Client: The target is the bacterial ATP-dependent Clp protease adapter protein ClpS: MSEWQQDPQHDFESHVEEDLQEPPMYKVLLHNDDYTTMDFVVEILQRVFNKSHSEAVRIMLNVHHNGIGVCGIYPAEVAETKVAMVHHLARQNGYPLRCSMEEA

The starting design is a 94-residue minibinder: SPLDEFRRLLASFADGFKTNGEALLRFYRTSKRHYDRAKARLAARLRNKSSDDDDDDDDDDSSSGSDVEEDEQEIEILRLFLDFLREELRKQEN

Co-folded model of the target and the binder:
Amino acid sequence: MSEWQQDPQHDFESHVEEDLQEPPMYKVLLHNDDYTTMDFVVEILQRVFNKSHSEAVRIMLNVHHNGIGVCGIYPAEVAETKVAMVHHLARQNGYPLRCSMEEA
Amino acid sequence: SPLDEFRRLLASFADGFKTNGEALLRFYRTSKRHYDRAKARLAARLRNKSSDDDDDDDDDDSSSGSDVEEDEQEIEILRLFLDFLREELRKQEN
């Protein structure tokens, strides 16, 4: 058992890969407003974010109560796509629903 | 627990849920449908565990235990939410 074995193969690569294998992750956030219906928010959470109905309800209630709710945590490119999908669907239905992302 | 956290979240709306009655009723109907589906899934899983129709030796009792717990949790969360919605709907009738 040498210091060599712990440094170059298992510990160093493990540390570096753990730090570098996970890209920066982003929270995707929904913001409360007075015009978007609760049904639409839940539908978005189920369709875009793949939430179960009970999970979607919980998040919708957080948005309503706290003004903001976390929909999920994703790598930057996926988070950007989710934000764009929400805005597209919301505008198609005449809702001002705001979605944003921030580093987790 | 997730159920305890959900109870606390619902309690934060003790002064009422600020939305119109049409939205509340639609949401009640949607959530009731999901609740009924979850109960039907649980009943079917429990029936299959005790069924004598087929003697397949590959009964998935261990995996069905985890799925049962997931269904039970969803059922409890939705039951709490449906109770909350019924209460809010009653408030709007008056």
């Amino acid at each position: 058992m040498s210091e060599w074995q712990q440094d170059p193969q298992h510990d160093f690569e493990s540390h570096v890969e753990e730090d570098l294998q996970e890209p920066p992750m982003y929270k995707v956030l929904l913001h409360n407003d007075d015009y978007t219906t609760m049904d639409f928010v839940v539908e978005i959470l189920q369709r875009v974010f793949n939430k179960s109905h009970s999970e979607a309800v919980r998040i919708m209630l957080n948005v309503h109560h706290n003004g903001i709710g976390v929909c999920g945590i994703y790598p930057a490119e996926v988070a950007e796509t989710k934000v764009a999908m929400v805005h597209h669907l919301a505008r198609q239905n005449g809702y001002p629903l705001r979605c944003s992302m921030e580093e987790a | 627990s997730p159920l305890d956290e959900f109870r606390r979240l619902l309690a934060s709306f003790a002064d009422g849920f600020k939305t119109n009655g049409e939205a509340l009723l639609r949401f009640y109907r949607t959530s009731k449908r999901h609740y009924d589906r979850a109960k039907a899934r649980l009943a079917a899983r429990l029936r299959n565990k005790s069924s004598d129709d087929d003697d397949d030796d590959d009964d998935d009792d261990s995996s069905s235990g985890s799925d049962v717990e997931e269904d039970e949790q969803e059922i409890e969360i939705l039951r709490l939410f449906l109770d909350f919605l019924r209460e809010e709907l009653r408030k709007q009738e008056n």

Where do they meet?

Consultant: On a mostly helical face of the target, where Met38, Val42, Val57, Met60 and Leu61 offer hydrophobic surface among the polar Asp39, His53, Ser54, Arg58, His64 and His65. The binder engages it with three helices and a loop. All structures and binding outcomes here are model predictions, with no assay behind them.

Client: Take the starting design as the template, meaning the best so far. How would you characterise binding after F81G?

Consultant: Greatly impaired, in the prediction. Phe81, on the binder's third helix, rests against target Val57 and Leu61. Glycine keeps no steady contact, and the binder moves. Losing that hydrophobic cover probably hurts, as may glycine's flexibility in a helix.

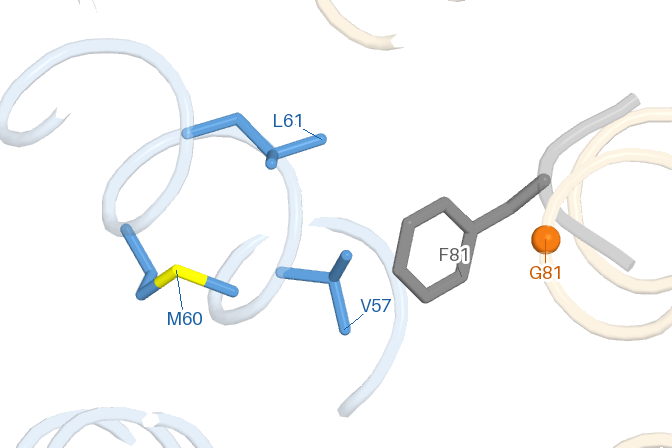
F81G beside target Val57, Met60 and Leu61, with the old side chain gray, the new residue orange and the target's residues blue. Only one of the repeated predictions is pictured each time, with dashes for its possible hydrogen bonds; some don't hold up in repeat predictions, and the text doesn't count them.

Client: How does F27Y with T30H rank against the template?

Consultant: Far below it in predicted binding. On the binder's second helix, Phe27 touches target Met38, Asp39, Val42 and Met60, whereas tyrosine keeps only Met38. Binder His30 hydrogen-bonds to target Asp39, but the binder's loop loses its contacts with Met38. Either mutation could be responsible.

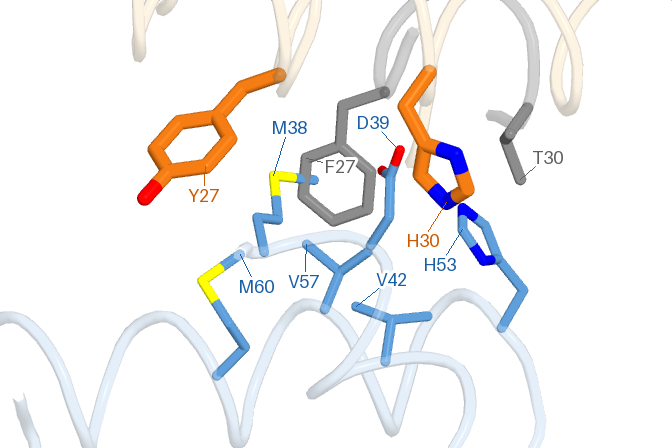
F27Y and T30H near target Met38, Asp39, Val42 and His53.

Client: Does F27Y with T30M leave binding intact?

Consultant: No, it is predicted to impair it. Binder Met30 lies against target His53, and binder Tyr27 finds hydrogen bonding to the target backbone but again misses Val42 and Met60. The repeat suggests that a hydroxyl suits this greasy spot poorly, though neither round isolates it.

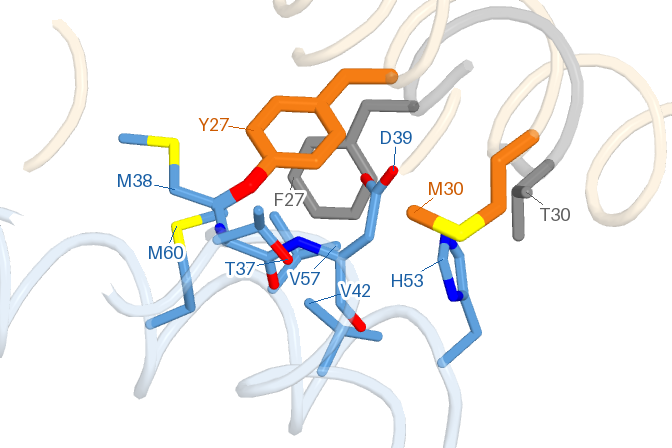
F27Y and T30M near target Met38, Asp39, Val42, His53 and Met60.

Client: Tighter or looser after F17H, L24V, S31N and F81W?

Consultant: Much looser by prediction, with no reliable placement of the binder. Its Phe17 had touched target Met38, Leu61 and His64, its Ser31 had hydrogen-bonded to His53, and Phe81 changes too. With no dependable new contacts to inspect, I can't assign blame.

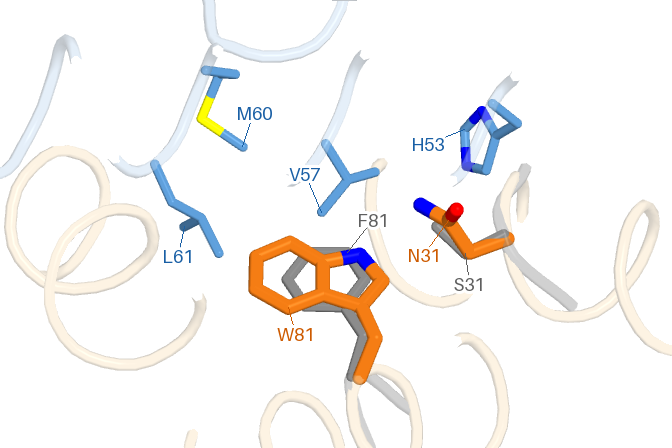
F81W and S31N laid onto the template's pose, near target His53, Val57, Met60 and Leu61.

Client: What's F13N likely to do to binding?

Consultant: Likely enhance it, the prediction says. Binder Phe13, at the start of the loop, leans on target Leu61, His64 and His65. Asparagine still touches Leu61 and hydrogen-bonds to its backbone and to His64. A small amide seems to suit this partly polar edge better than a ring. The mutation joins the template.

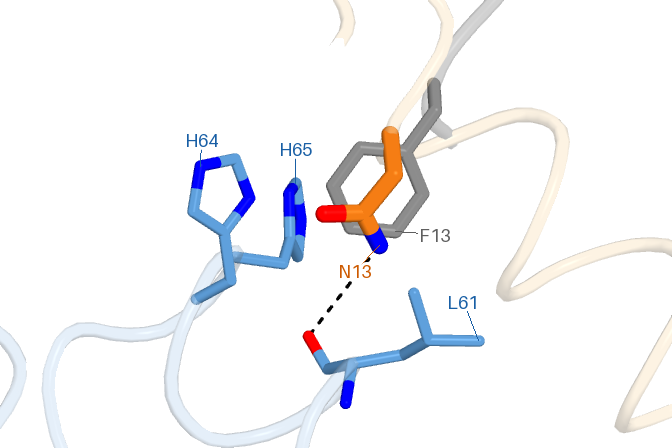
F13N with target Leu61, His64 and His65.

Client: Characterise the outcome of F17I with S31Q.

Consultant: Predicted binding is severely impaired. Binder Gln31 preserves the hydrogen bond to target His53. In the loop, though, Phe17 now reaches target Met38, Met60, Leu61 and His64, and isoleucine gives up Met60 and Leu61. Its shorter reach is a plausible cause, although the mutations come together.

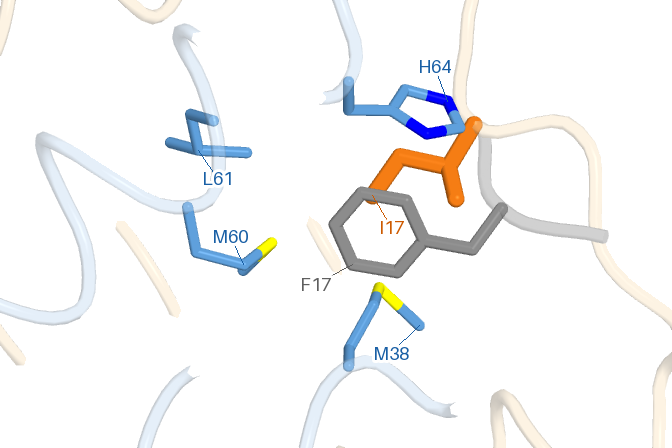
F17I with target Met38, Met60, Leu61 and His64.

Client: Where does F17Y alone rank?

Consultant: Far below the template, as computed. Tyrosine also keeps target Met38 and His64 while losing Met60 and Leu61, and binder Phe6 leaves target Arg58. Only a hydroxyl is added, so I infer that this hydrophobic recess accommodates a polar ring tip badly.

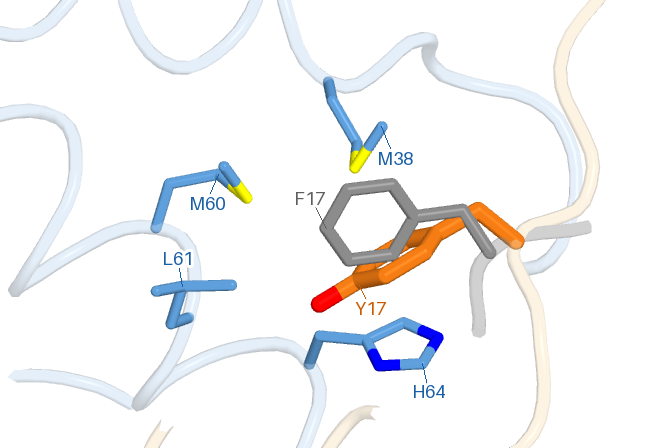
F17Y with target Met38, Met60, Leu61 and His64.

Client: Does binding survive F6L with L78Y intact?

Consultant: No, the model has it weakening. On the binder's first helix, Phe6 spans target Val57, Arg58 and Leu61, while leucine touches only Leu61. On the third, Tyr78 adds hydrogen bonds to target His53 and the Ser54 backbone, but binder Ser31 loses its own bond to His53. The new bonds apparently don't repay the losses.

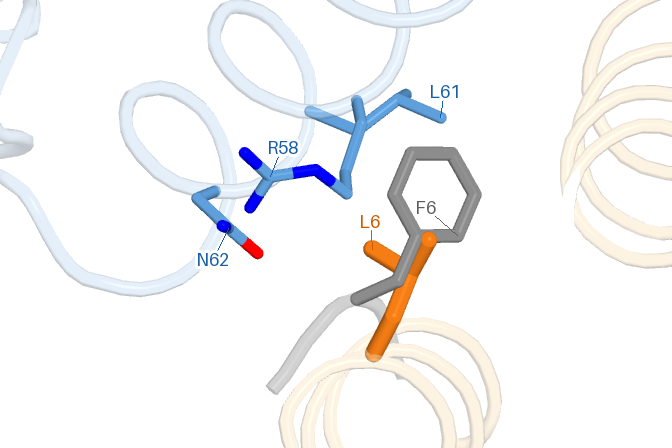
F6L near target Arg58, Leu61 and Asn62, with the old binder laid onto the new pose.

Client: Tighter or looser with L9Y and R26N?

Consultant: Predicted to be far looser, and the binder's position becomes uncertain. Its Leu9 had nestled against target Arg58, Leu61 and Asn62, and its Arg26 had formed a salt bridge with Asp39. Tyrosine may crowd the first site, and neutral asparagine cannot replace the charge at the second.

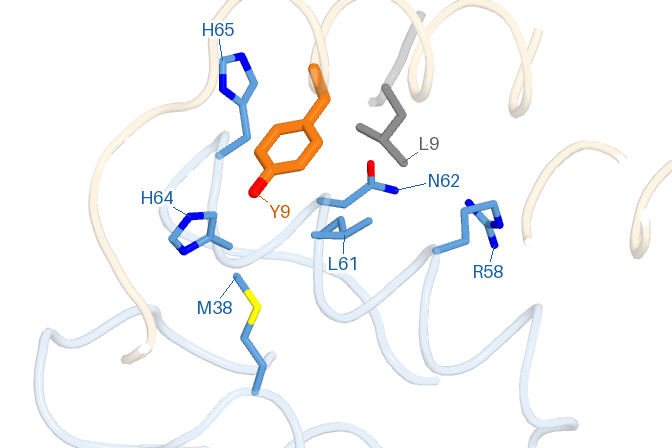
L9Y near target Arg58, Leu61, Asn62 and His65.

Client: What are L9K, A23V, E74A and I77A likely to do?

Consultant: Likely diminish binding sharply, as the model finds no convincing arrangement. Binder Ala23 had touched target Thr37, while binder Glu74 and Ile77 only grazed Ser54. Lysine would bring a positive charge near target Arg58, but that is only one possible cause.

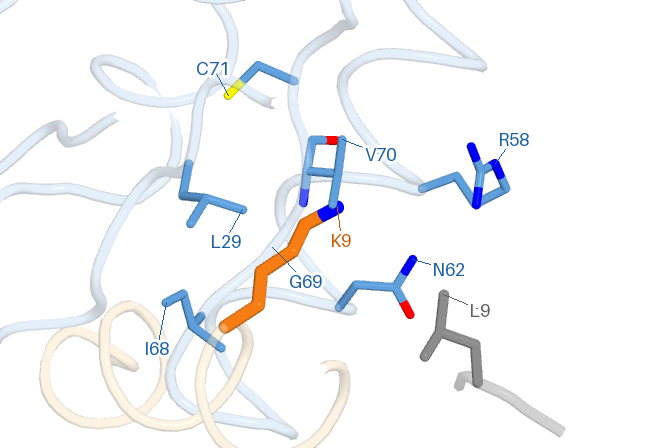
L9K laid onto the template's pose, near target Arg58, Asn62 and Ile68.

Client: How would you describe binding with F6D, L9I, F17T and H34K?

Consultant: Heavily impaired in the model, with no trustworthy complex. Binder Phe6, Leu9 and Phe17 all touched target Leu61, and binder His34 lay against His53. Trading both aromatic rings for small polar groups probably strips away hydrophobic cover, though the effects can't be separated.

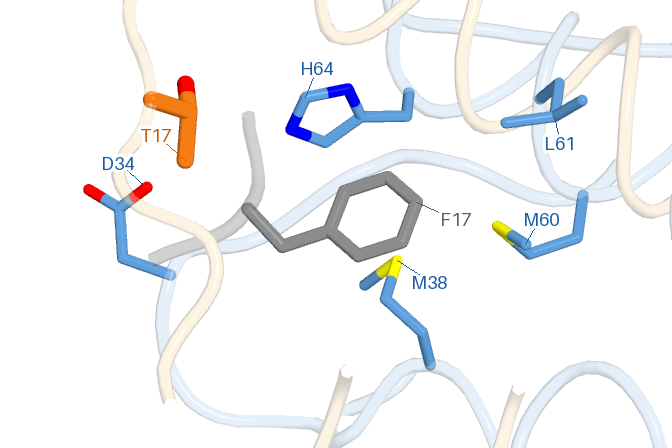
F17T laid onto the template's pose, near target Met38, Met60, Leu61 and His64.

Client: How should F17W with F27V be ranked?

Consultant: Above the template in predicted binding, so both carry forward. Binder Trp17 retains target Met38, Met60, Leu61 and His64. Binder Val27 keeps Met38 and Asp39 but releases Val42, Val57 and Met60, while binder Leu24, Arg26 and Thr30 gain contacts. Perhaps the larger ring and smaller neighbour share the space better, but neither earns the credit alone.

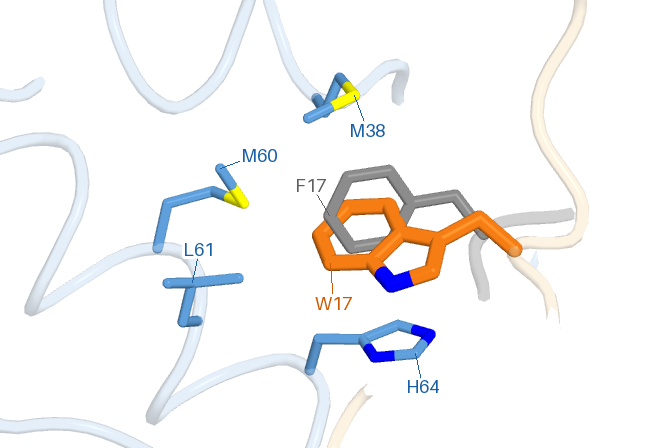
F17W with target Met38, Met60, Leu61 and His64.

Client: Do L9A and L78H leave binding intact?

Consultant: No, a large loss is predicted. Binder Ala9 keeps target Leu61 but drops Arg58 and Asn62, while binder His78 adds His53 to its Ser54 contact. Elsewhere, binder Trp17 loses Leu61, and binder Leu24 and Val27 lose Met38. That loosening of the hydrophobic centre may be the real cost.

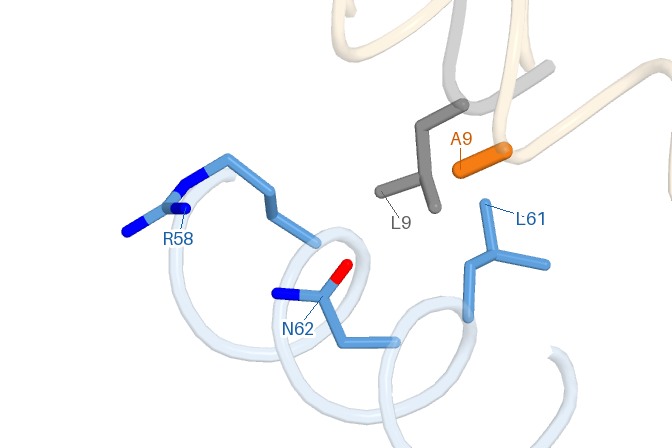
L9A with target Arg58, Leu61 and Asn62.

Client: Tighter or looser after F6V, L9A, V27I and E74Q?

Consultant: Tighter, by prediction, and this becomes the template. The binder settles differently. Its Val6 meets target Arg58 instead of Val57 and Leu61, Ala9 touches Leu61 and His65, Ile27 trades Met38 for Val42, and Gln74 rests on Ser54. Binder Asn13 loses its Leu61 contact and His64 bond, but the loop backbone now hydrogen-bonds to target His64 and Asn32.

Smaller side chains on the first helix may permit this seating. Since L9A also appears in the previous round, its value seems to depend on its company.

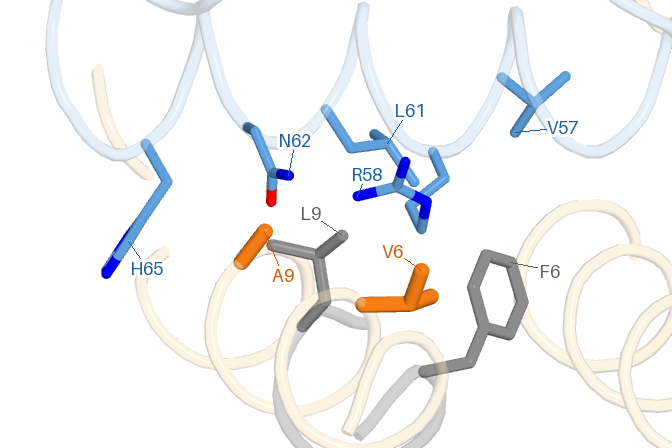
L9A and F6V near target Val57, Arg58, Leu61 and His65.

Client: What's the likely effect of S12V with A23S?

Consultant: Likely next to nothing, so the template stays. Binder Val12 replaces serine's hydrogen bond to target His65 with simple contact, and binder Ser23 touches Thr37 as alanine does. Both spots appear to tolerate these modest changes.

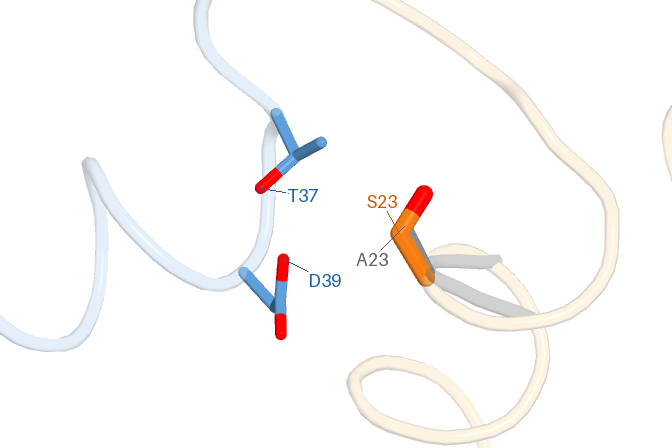
A23S near target Thr37 and Asp39.

Client: Characterise binding after G16S and F84W.

Consultant: Greatly impaired, as modelled, with the binder in another orientation. Its Gly16 had made a backbone hydrogen bond to target Asp34, and serine has no lasting contact. Binder position 84 moves from target Met38 to His88. The loop may need glycine's flexibility, or tryptophan may be too bulky.

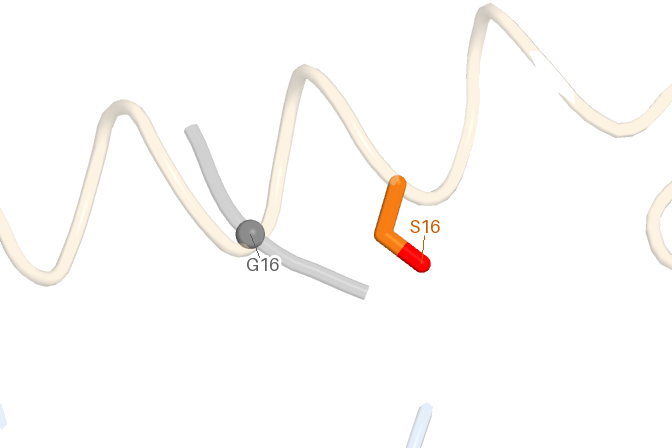
G16S with the old binder laid onto the new pose, where no target residue is near enough to draw.

Client: Where do A23V and F81L rank?

Consultant: Below the template in the prediction. Binder Val23 still touches target Thr37. Phe81, however, now covers target Met38, Val57, Met60 and Leu61, and leucine keeps only Val57. Binder Ile27 and Phe84 lose contacts too. Leucine probably underfills the patch, though valine may contribute.

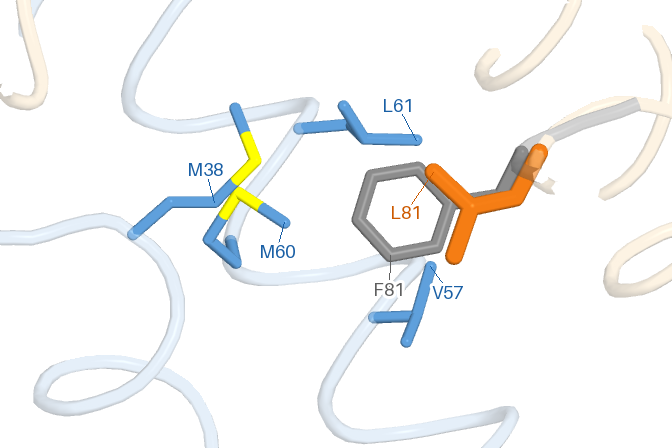
F81L with target Met38, Val57, Met60 and Leu61.

Client: Is binding intact with R8K, G16P, R26Y and F81Y?

Consultant: No, predicted binding falls steeply, with no credible docking. Binder Arg8 only brushed target His65. But proline constrains the loop and lacks a backbone NH, Tyr26 cannot form the salt bridge to target Asp39, and Tyr81 brings a hydroxyl to a hydrophobic patch. Any of these could matter.

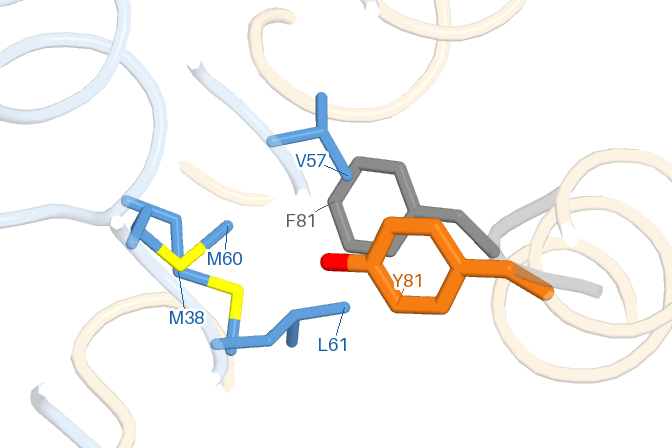
F81Y laid onto the template's pose, near target Met38, Val57, Met60 and Leu61.

Client: Tighter or looser after D15F?

Consultant: Neither, really, in the prediction, so it isn't kept. Binder Asp15 hydrogen-bonds through its backbone to target Asn32, whereas phenylalanine lies against Leu61 and His64. Binder Gly16 switches its bond from target Asp34 to His64, and binder Trp17 gains a bond to Asn32. The gains and losses seem to cancel.

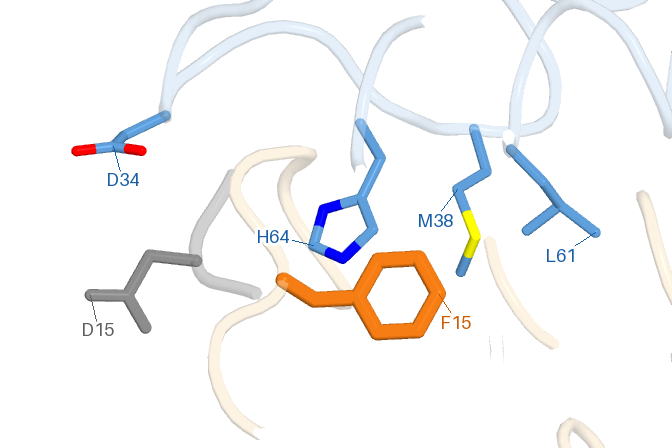
D15F near target Asp34, Met38, Leu61 and His64.

Client: Which design is best overall?

Consultant: The template from round 14, which differs from the start by F6V, L9A, F13N, F17W, F27I and E74Q. Its predicted binding is far better than the start's, and its interface is modelled confidently: SPLDEVRRALASNADGWKTNGEALLRIYRTSKRHYDRAKARLAARLRNKSSDDDDDDDDDDSSSGSDVEEDEQQIEILRLFLDFLREELRKQEN

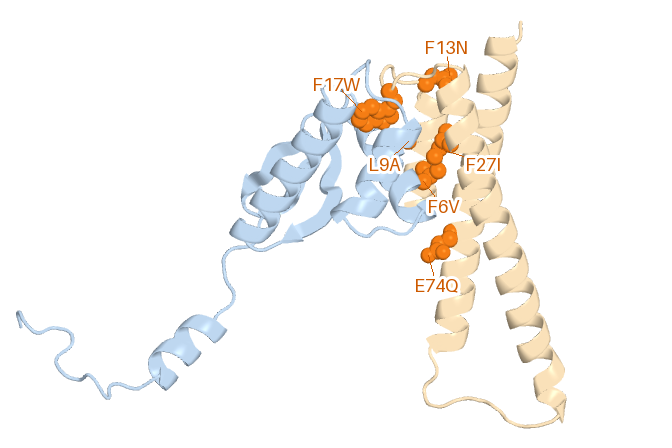
The whole final complex, with the target pale blue, the binder pale orange and the side chains that differ from the start as orange spheres.

Client: So what does this target want from a binder?

Consultant: The predictions favor large, mainly nonpolar aromatics at the centre. Binder Trp17 sits among target Asn32, Thr36, Met38, Val41, Met60, Val63, His64 and Leu97, and hydrogen-bonds to the Met60 backbone. Binder Phe81 covers the adjoining Met38, Val57, Met60 and Leu61, with Phe84 also on Met38.

Around these, they favor a loop whose backbone bonds to target Asn32 through Thr36 and to His64, with glycine kept at binder position 16. The best design has small side chains at 6 and 9 and an aliphatic one at 27, though these arrive in combination. Asparagine beats phenylalanine at 13 in the earlier seating. At the rim, binder Arg26 pairs with target Asp39, binder Glu5 with Arg58, and binder Ser31 with His53.

They disfavor tyrosine at binder position 17 and glycine at 81 most clearly. With less certainty, since other mutations come along, they also argue against smaller residues at 17, other replacements at 81, tyrosine at 27, and giving up Gly16 or Arg26. New hydrogen bonds at the rim don't appear to compensate for disturbing the hydrophobic centre.